The target was the rRNA 2'-O-methyltransferase fibrillarin from Thermogymnomonas acidicola.

Target sequence: MPVYGETFRRSGSRLMREWVARRSKLATAILKGFRGLPAGLGEMLYLGASTGTTVSHLSDIYPRSRIFAVEVALEPFSRLLRLAERRSNIYPVLDDASFPERYSFFLEAPDLIYQDISQRNQVQIFMWNADHFDSVREAIFILKATSINSREKPQRVLERAITEFEGSGWKVLNVIDLSPNARNNYLMHLRR

Starting nanobody, numbered sequentially along the chain: DVQLVESGGGLVQAGGSLGLSCAASGTIGDIYREGWYRQAPGKQREMVATSFNGKINIYADSAKGRFTISRDNAKNTVYLQMNSLKPEDTAVYYCNYVIYEGYYNFDDYWGQGTQVTVSS

Co-folded model of the target and the binder:
């Protein structure tokens, strides 16, 4: 069953969902050479799940992993909840990612943070979650440059974010420009 | 096993130019991140230029407008073109690669360094 108007493609006897790059920032990044999805995970903390477009594909990739999908907005959360009713590995959480202590008891030891939020303080929100969940060694961070500062060139916002991450013990392994599908957005692959 | 060899360093007068190159030897995977760093005597190593996939180039403020990072994928070689050199650019310059080796393996490699000396 489609989640966001995607099509299906047959592969042998299996019907496979096509990942639509213009509807998923992660799909765009993979087409542009992103290699940072590990072969296996126990738990993923997904911050900013929205309606669950990208979460649905991660659920397919990691069928035995627990995906904790945090979303603050009620309208997109209702769609995420319907997705989770059909996908037992998706654990929807209606909460604010700024307060990891409010949802941390659901998780045992997350392996990876995936973050895609529009908050002005998105880098700080990541740091609060990373500090709280010290098991996390890998992260996929969607930098939304215009959301941080709409009056500054996106590349300058990116440069400061790199400085902040590397000054906090996170190595920036890769940065992928998500244009034109997501203008002024960058996928950042982080490791510590 | 990957080895990085820098070349192109030397002595140059202020206002001059140098081109540094960094060639990777051995069987290498995909270059995921490449960069140039420098270390002046008594100072910490600092980033000069970083490039992601040859497409996003980030420069230290001290290098902007004067230095250009580039890559030749056919030769597995990364370059730093340095123009309008100043005495404060005097340092040992190191290249750095992050290489995807397959199977989710990302390895970090450093060159041995090449001396750049800018006389006043």
């Amino acid at each position: 069953m489609p989640v966001y108007g995607e099509t299906f493609r047959r592969s042998g006897s299996r019907l496979m969902r096509e990942w639509v790059a213009r509807r998923s920032k992660l799909a765009t990044a993979i087409l542009k050479g992103f290699r940072g999805l590990p072969a296996g995970l126990g738990e993923m903390l997904y911050l900013g799940a929205s309606t669950g477009t990208t979460v649905s594909h991660l659920s397919d990739i990691y069928p035995r992993s627990r995906i904790f999908a945090v979303e603050v907005a009620l309208e997109p959360f209702s769609r995420l909840l319907r997705l989770a009713e059909r996908r037992s590995n998706i654990y929807p959480v209606l909460d604010d990612a700024s307060f990891p202590e409010r949802y941390s008891f659901f998780l045992e030891a997350p392996d990876l943070i995936y973050q895609d939020i529009s908050q002005r303080n998105q880098v700080q929100i990541f740091m609060w979650n990373a500090d709280h969940f010290d098991s996390v060694r890998e992260a996929i961070f969607i930098l939304k440059a215009t959301s941080i500062n709409s009056r500054e060139k996106p590349q300058r916002v990116l440069e400061r974010a790199i400085t902040e991450f590397e000054g906090s013990g996170w190595k920036v392994l890769n940065v992928i420009d998500l244009s034109p599908n997501a203008r002024n957005n960058y996928l950042m692959h982080l490791r510590r | 096993d990957v080895q990085l060899v820098e070349s192109g360093g030397g002595l140059v007068q202020a206002g001059g130019s140098l081109g540094l190159s960094c060639a990777a030897s051995g069987t290498i995977g995909d270059i995921y991140r490449e960069g140039w760093y420098r270390q002046a005597p008594g100072k910490q190593r600092e980033m000069v230029a970083t490039s992601f996939n040859g497409k996003i180039n980030i420069y230290a403020d001290s290098a902007k407008g004067r230095f250009t990072i580039s890559r030749d994928n056919a030769k597995n070689t990364v370059y730093l073109q340095m123009n309008s050199l100043k005495p404060e650019d005097t340092a040992v310059y190191y290249c750095n690669y992050v290489i995807y080796e397959g199977y989710y393996n990302f390895d970090d490699y450093w060159g041995q360094g090449t001396q750049v000396t800018v006389s006043s």

All structures and binding outcomes here were predicted by computation, not measured.

The first round combined Phe52→Met and Tyr59→Arg in the nanobody's CDR2, and the modelled interface deteriorated sharply. Phe52 had rested against the target's helix residue Ile162 and its strand from Val172 to Val175. Methionine lost Ile162 and Leu173, while Arg59, replacing a tyrosine with no lasting contact, only grazed target Glu159. Losing the broad aromatic ring was the likelier cause, although the changes were not separated. The starting design remained the incumbent.

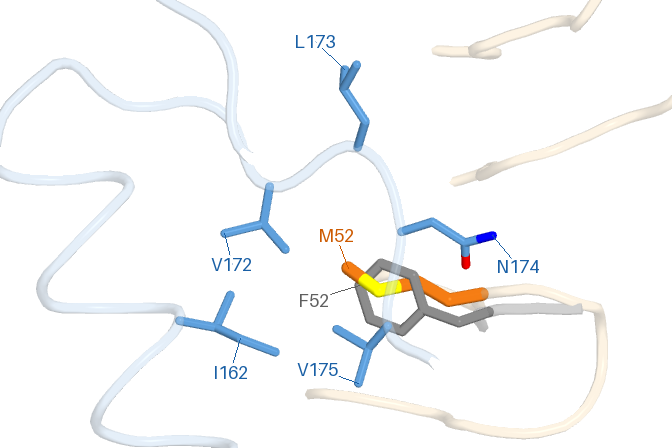
Phe52→Met beside target Ile162 and Val172 to Val175, with the old side chain gray, the new one orange and target residues blue. Only one of the repeated predictions is pictured each time, with dashes for its possible hydrogen bonds; the description keeps to bonds found in a majority of the models.

Round two paired Arg33→Lys in CDR1 with Asn53→Leu in CDR2 and ranked far lower. Arg33 had formed a salt bridge with target Glu166 and a hydrogen bond to the Val172 backbone, and Asn53 had hydrogen-bonded to target Asn174. A leucine side chain cannot make that bond, but the variant could not be placed reliably, so its contacts were unknown.

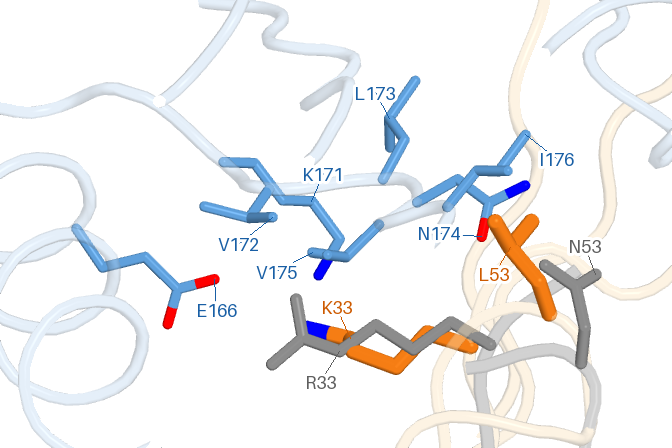
Arg33→Lys and Asn53→Leu laid onto the earlier pose, near target Glu166, Val172 and Asn174.

Tyr100→Asp, in CDR3, was predicted to weaken binding. The tyrosine had lain against Arg35 in a target loop, and aspartate formed a salt bridge there instead. However, binder Tyr32 stopped packing against Arg35, and binder Tyr104 lost target Glu138. The new charge pair apparently did not repay those losses.

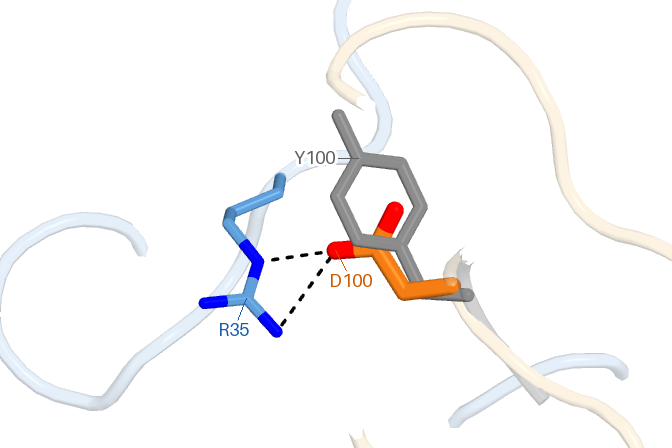
Tyr100→Asp beside target Arg35.

The calculation strongly disfavored the next change, Phe52→Val. No dependable binding pose emerged. Valine is hydrophobic but short, and probably could not span the target's helix and strand as the phenyl ring had.

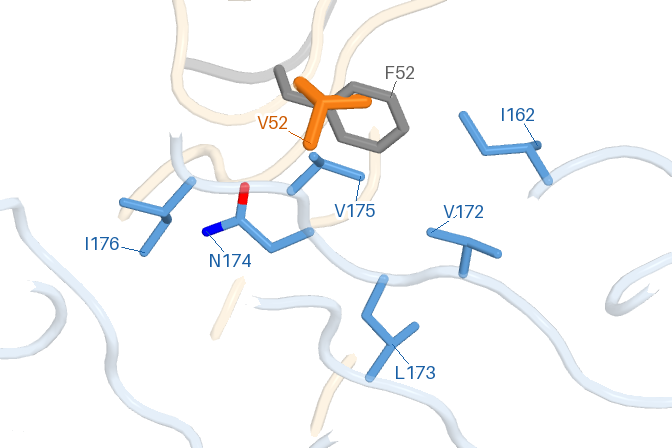
Phe52→Val laid onto the earlier pose, with target Ile162 and Val172 to Ile176.

Round five tried Arg33→Lys alone, and it ranked lower than the incumbent. Lysine kept the links to target Glu166 and the Val172 backbone. Some contacts appeared elsewhere, but binder Tyr32 lost its hydrogen bond to target His189. Arginine's wider head, with its additional hydrogen-bond donors, may have held both partners in better geometry.

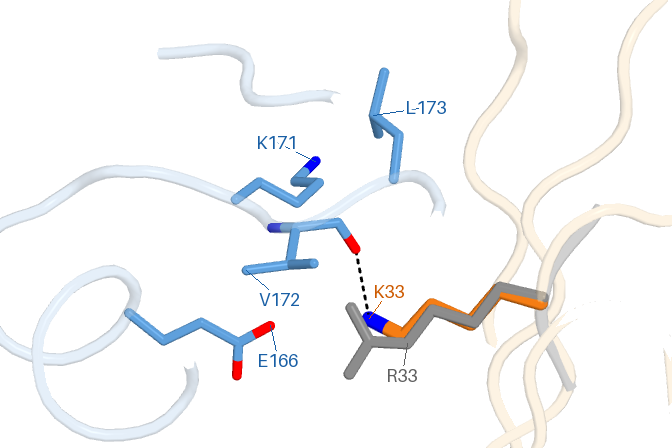
Arg33→Lys with target Glu166, Lys171, Val172 and Leu173.

With Phe52→Leu and Tyr100→Leu together, the design ranked far lower. Both positions gave up aromatic rings that had rested on the target, and the pose became uncertain. The result fitted the earlier replacements of Phe52, but neither change could be blamed alone.

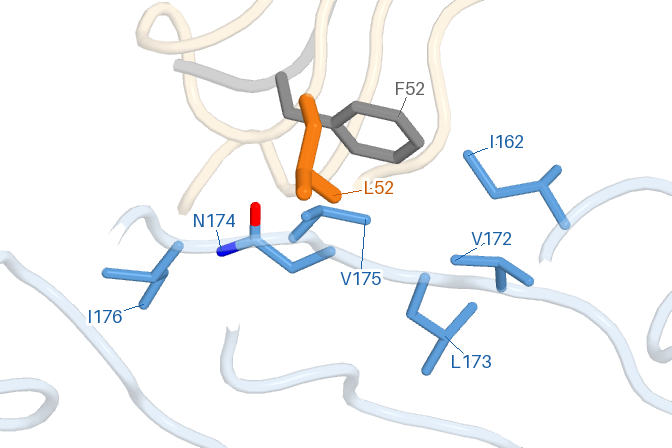
Phe52→Leu laid onto the earlier pose, facing target Ile162 and Val172 to Ile176.

Ile56→Tyr, in CDR2, was predicted to weaken binding greatly. Isoleucine had fitted against the target's strand residues Val175, Ile176, Asp177 and Tyr186, whereas tyrosine touched only Tyr186. This patch seemed to suit a compact, branched side chain better than a long, flat one.

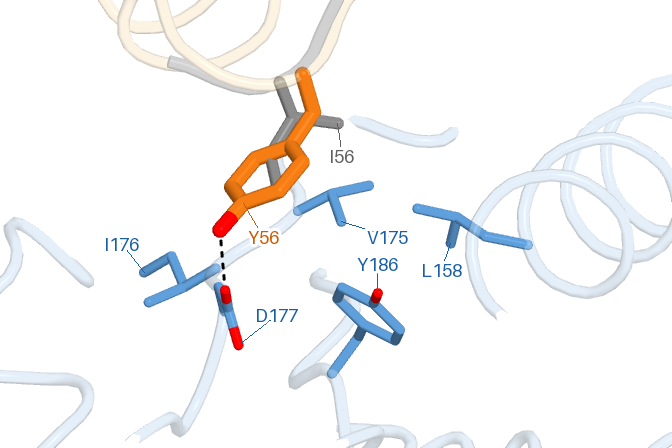
Ile56→Tyr near target Val175, Ile176, Asp177 and Tyr186.

Round eight introduced Asn53→Asp and Tyr59→Ile in CDR2, and the modelled interface deteriorated. Asp53 lost the hydrogen bond to target Asn174 and merely brushed Lys32, while binder Tyr32 lost its bond to target His189. Position 59 had no stable contact before or after, which suggested that the missing amide donor at 53 mattered more.

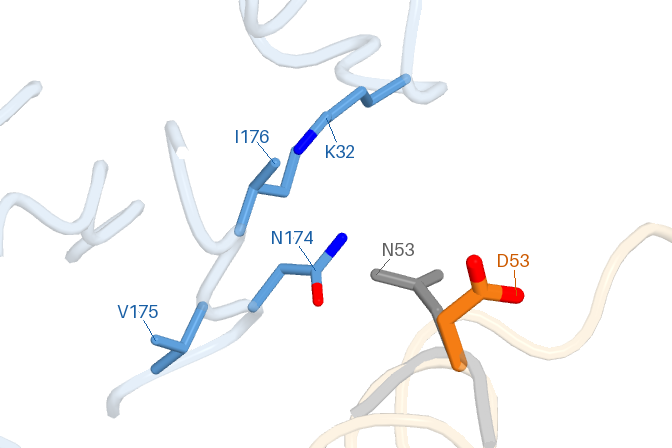
Asn53→Asp with target Lys32, Asn174, Val175 and Ile176.

Tyr100→Trp left the ranking essentially unchanged. Tryptophan lay against target Arg35 as tyrosine had, consistent with either aromatic face suiting the arginine. The larger ring added no new partner, and the starting design was still the incumbent.

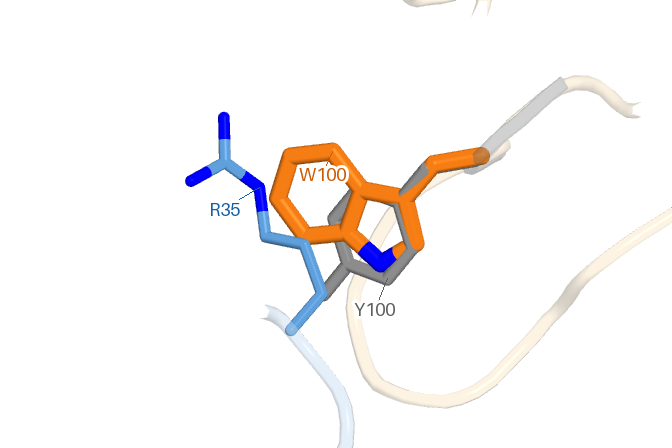
Tyr100→Trp beside target Arg35.

Round ten combined Tyr32→Leu in CDR1 with Tyr103→Asp in CDR3, and the modelled interface improved. The contacts did not readily explain why. Leu32 gave up the tyrosine's hydrogen bonds to target His189 and the Arg35 backbone, and only skimmed Arg35, Leu173 and Asn174. Position 103 had no persistent contact in either form. Elsewhere, binder Asn53 gained a hydrogen bond to the target's Val175 backbone, so the nanobody may have settled a little differently. Both changes entered the new incumbent, their separate contributions unknown.

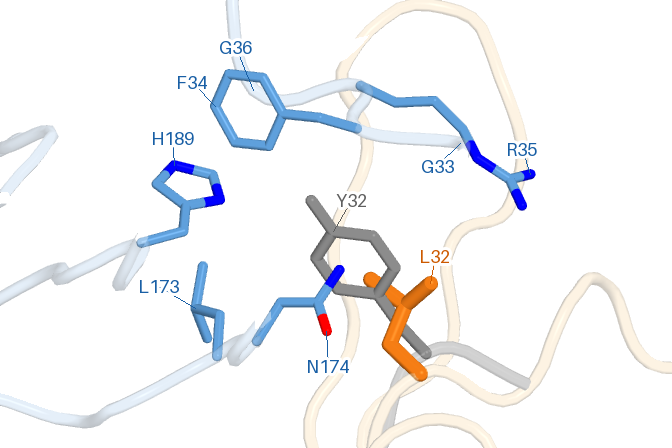
Tyr32→Leu among target Arg35, Leu173, Asn174 and His189.

The CDR3 changes Tyr100→Leu and Asp108→His, made on that incumbent, were disfavored by the calculation. Leu100 still leaned on target Arg35, but histidine replaced Asp108's salt bridge to target Lys171 with only glancing contact. Binder Asn96 also lost its hydrogen bond to that lysine. Depriving Lys171 of its partners was a plausible cause, though losing the ring at 100 may have contributed.

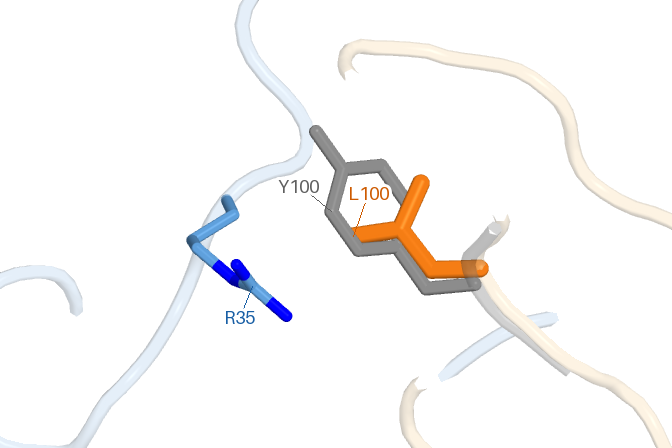
Tyr100→Leu beside target Arg35.

Asp30→Arg, in CDR1, was predicted to strengthen binding. Aspartate had packed against target Arg35 and formed a salt bridge with it, whereas arginine hydrogen-bonded to the backbone of Gly33 in the same loop. Its long side chain can donate to a backbone carbonyl, which may have helped, as may the easing of a close approach between binder Asp61 and target Glu159, both acidic. The change was carried forward.

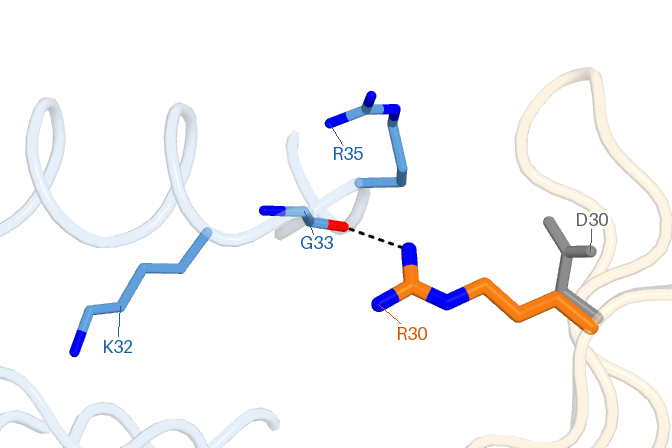
Asp30→Arg near target Lys32, Gly33 and Arg35.

In round thirteen, Arg33→Glu ranked far below the incumbent. Arginine had bridged to target Glu166 while lying against the positively charged Lys171. Glutamate might in principle have paired with that lysine, but no trustworthy pose was found. Replacing attraction to Glu166 with repulsion probably outweighed any such benefit.

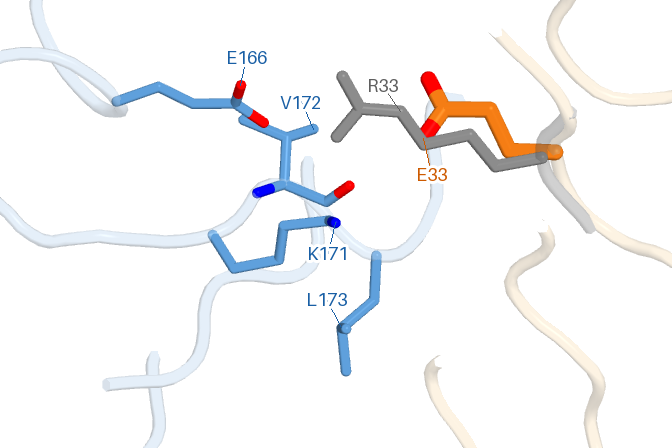
Arg33→Glu laid onto the earlier pose, with target Glu166, Lys171 and Val172.

Arg33→Trp together with Phe106→Gln in CDR3 was heavily disfavored by the calculation. The nanobody adopted a different pose, with Trp33 against target Ile30, Arg35 and Leu37. Gln106 hydrogen-bonded to the target's Arg35 backbone, whereas phenylalanine had covered Gly36, Leu173, His189 and Arg191. Removing both the Glu166 salt bridge and that packing presumably left too little to hold the original orientation.

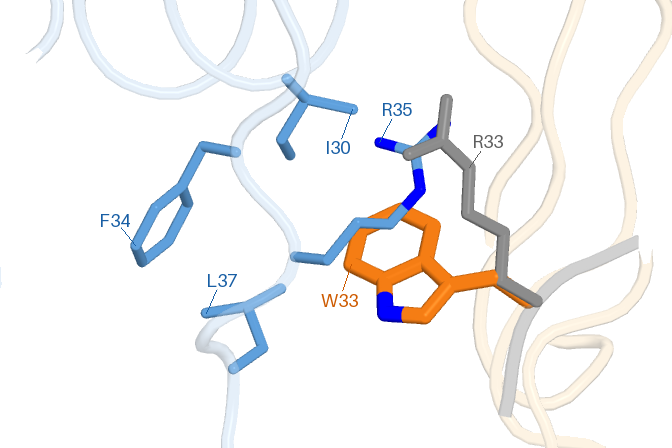
Arg33→Trp with the old binder laid onto the new pose, near target Ile30, Phe34, Arg35 and Leu37.

Round fifteen repeated Arg33→Lys on the updated incumbent, and the modelled interface deteriorated. Lysine again preserved the bonds to target Glu166 and Val172, but it stayed near the like charge of Lys171 without packing against it as arginine had. In both backgrounds, positive charge alone appeared insufficient.

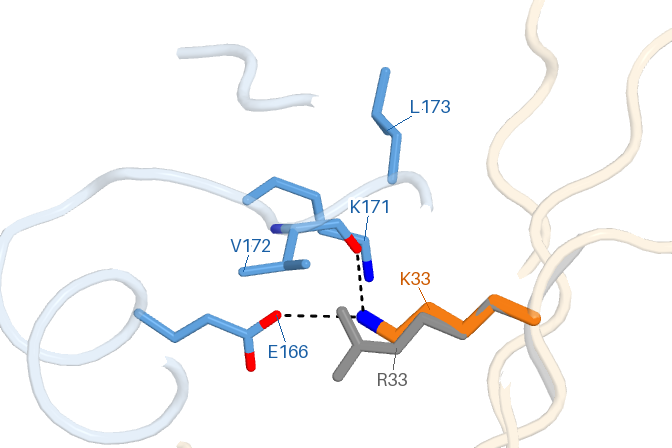
Arg33→Lys beside target Glu166, Lys171, Val172 and Leu173.

Tyr104→Thr, in CDR3, ranked lower. Tyrosine had stretched across the target's Gly36, Leu37 and Pro38 loop and hydrogen-bonded to Glu138. Threonine touched only Pro38, so although it also carries a hydroxyl, it seemed to lack the necessary reach and surface.

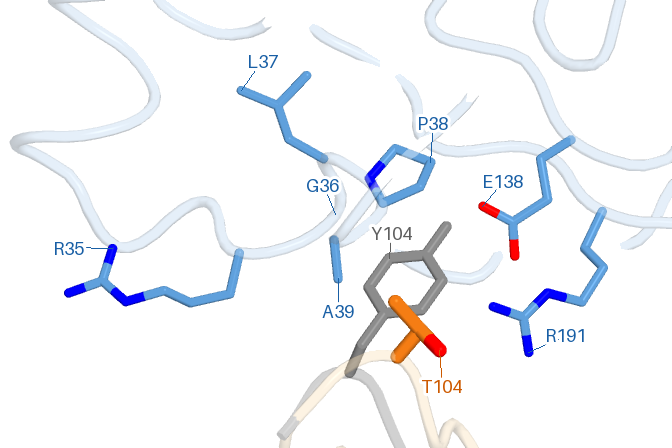
Tyr104→Thr with target Gly36, Leu37, Pro38 and Glu138.

The calculation favored Ile58→Val, in CDR2. Valine sat against the same target helix residues as isoleucine, namely Leu158, Glu159 and Ile162, so the contacts did not account for the gain. Dropping a methyl group may have eased the fit while preserving a branched hydrophobic surface. The change was kept.

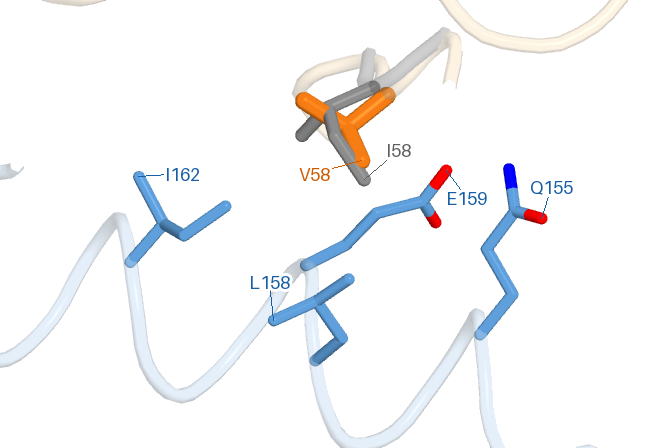
Ile58→Val against target Gln155, Leu158, Glu159 and Ile162.

The best design overall carried Asp30→Arg, Tyr32→Leu, Ile58→Val and Tyr103→Asp. It ranked far higher than the start, and its interface was predicted with confidence.

Final sequence: DVQLVESGGGLVQAGGSLGLSCAASGTIGRILREGWYRQAPGKQREMVATSFNGKINVYADSAKGRFTISRDNAKNTVYLQMNSLKPEDTAVYYCNYVIYEGDYNFDDYWGQGTQVTVSS

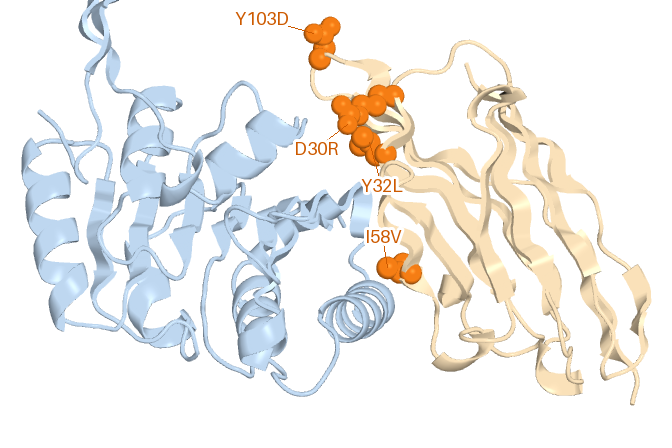
The whole final complex, with the target pale blue, the binder pale orange and the side chains that differ from the start as orange spheres.

Taken together, the predictions favored a binder anchored on the target's Lys171 to Asp177 strand and the neighboring helix. That meant phenylalanine at binder position 52 spanning both, arginine at 33 engaging target Glu166 and the Val172 backbone, and branched aliphatic residues alongside, isoleucine at 56 and valine at 58. Asparagine at 53 for target Asn174, aspartate at 108 for Lys171 and phenylalanine at 106 over Leu173 and His189 also looked useful, though each was changed only in combination.

Along the target's Gly33 to Pro38 loop, the predictions favored tyrosine at binder position 104 and either tyrosine or tryptophan at 100. Arginine was preferred to aspartate at 30, although its backbone bond did not persist in the final model, and Leu32 and Asp103 were supported only as a pair. The changes to avoid, on these calculations, were smaller or non-aromatic residues at 52, replacements for Arg33 even as mild as lysine, a bulky ring at 56, a short side chain at 104, and trading the aromatic packing at 100 for a salt bridge.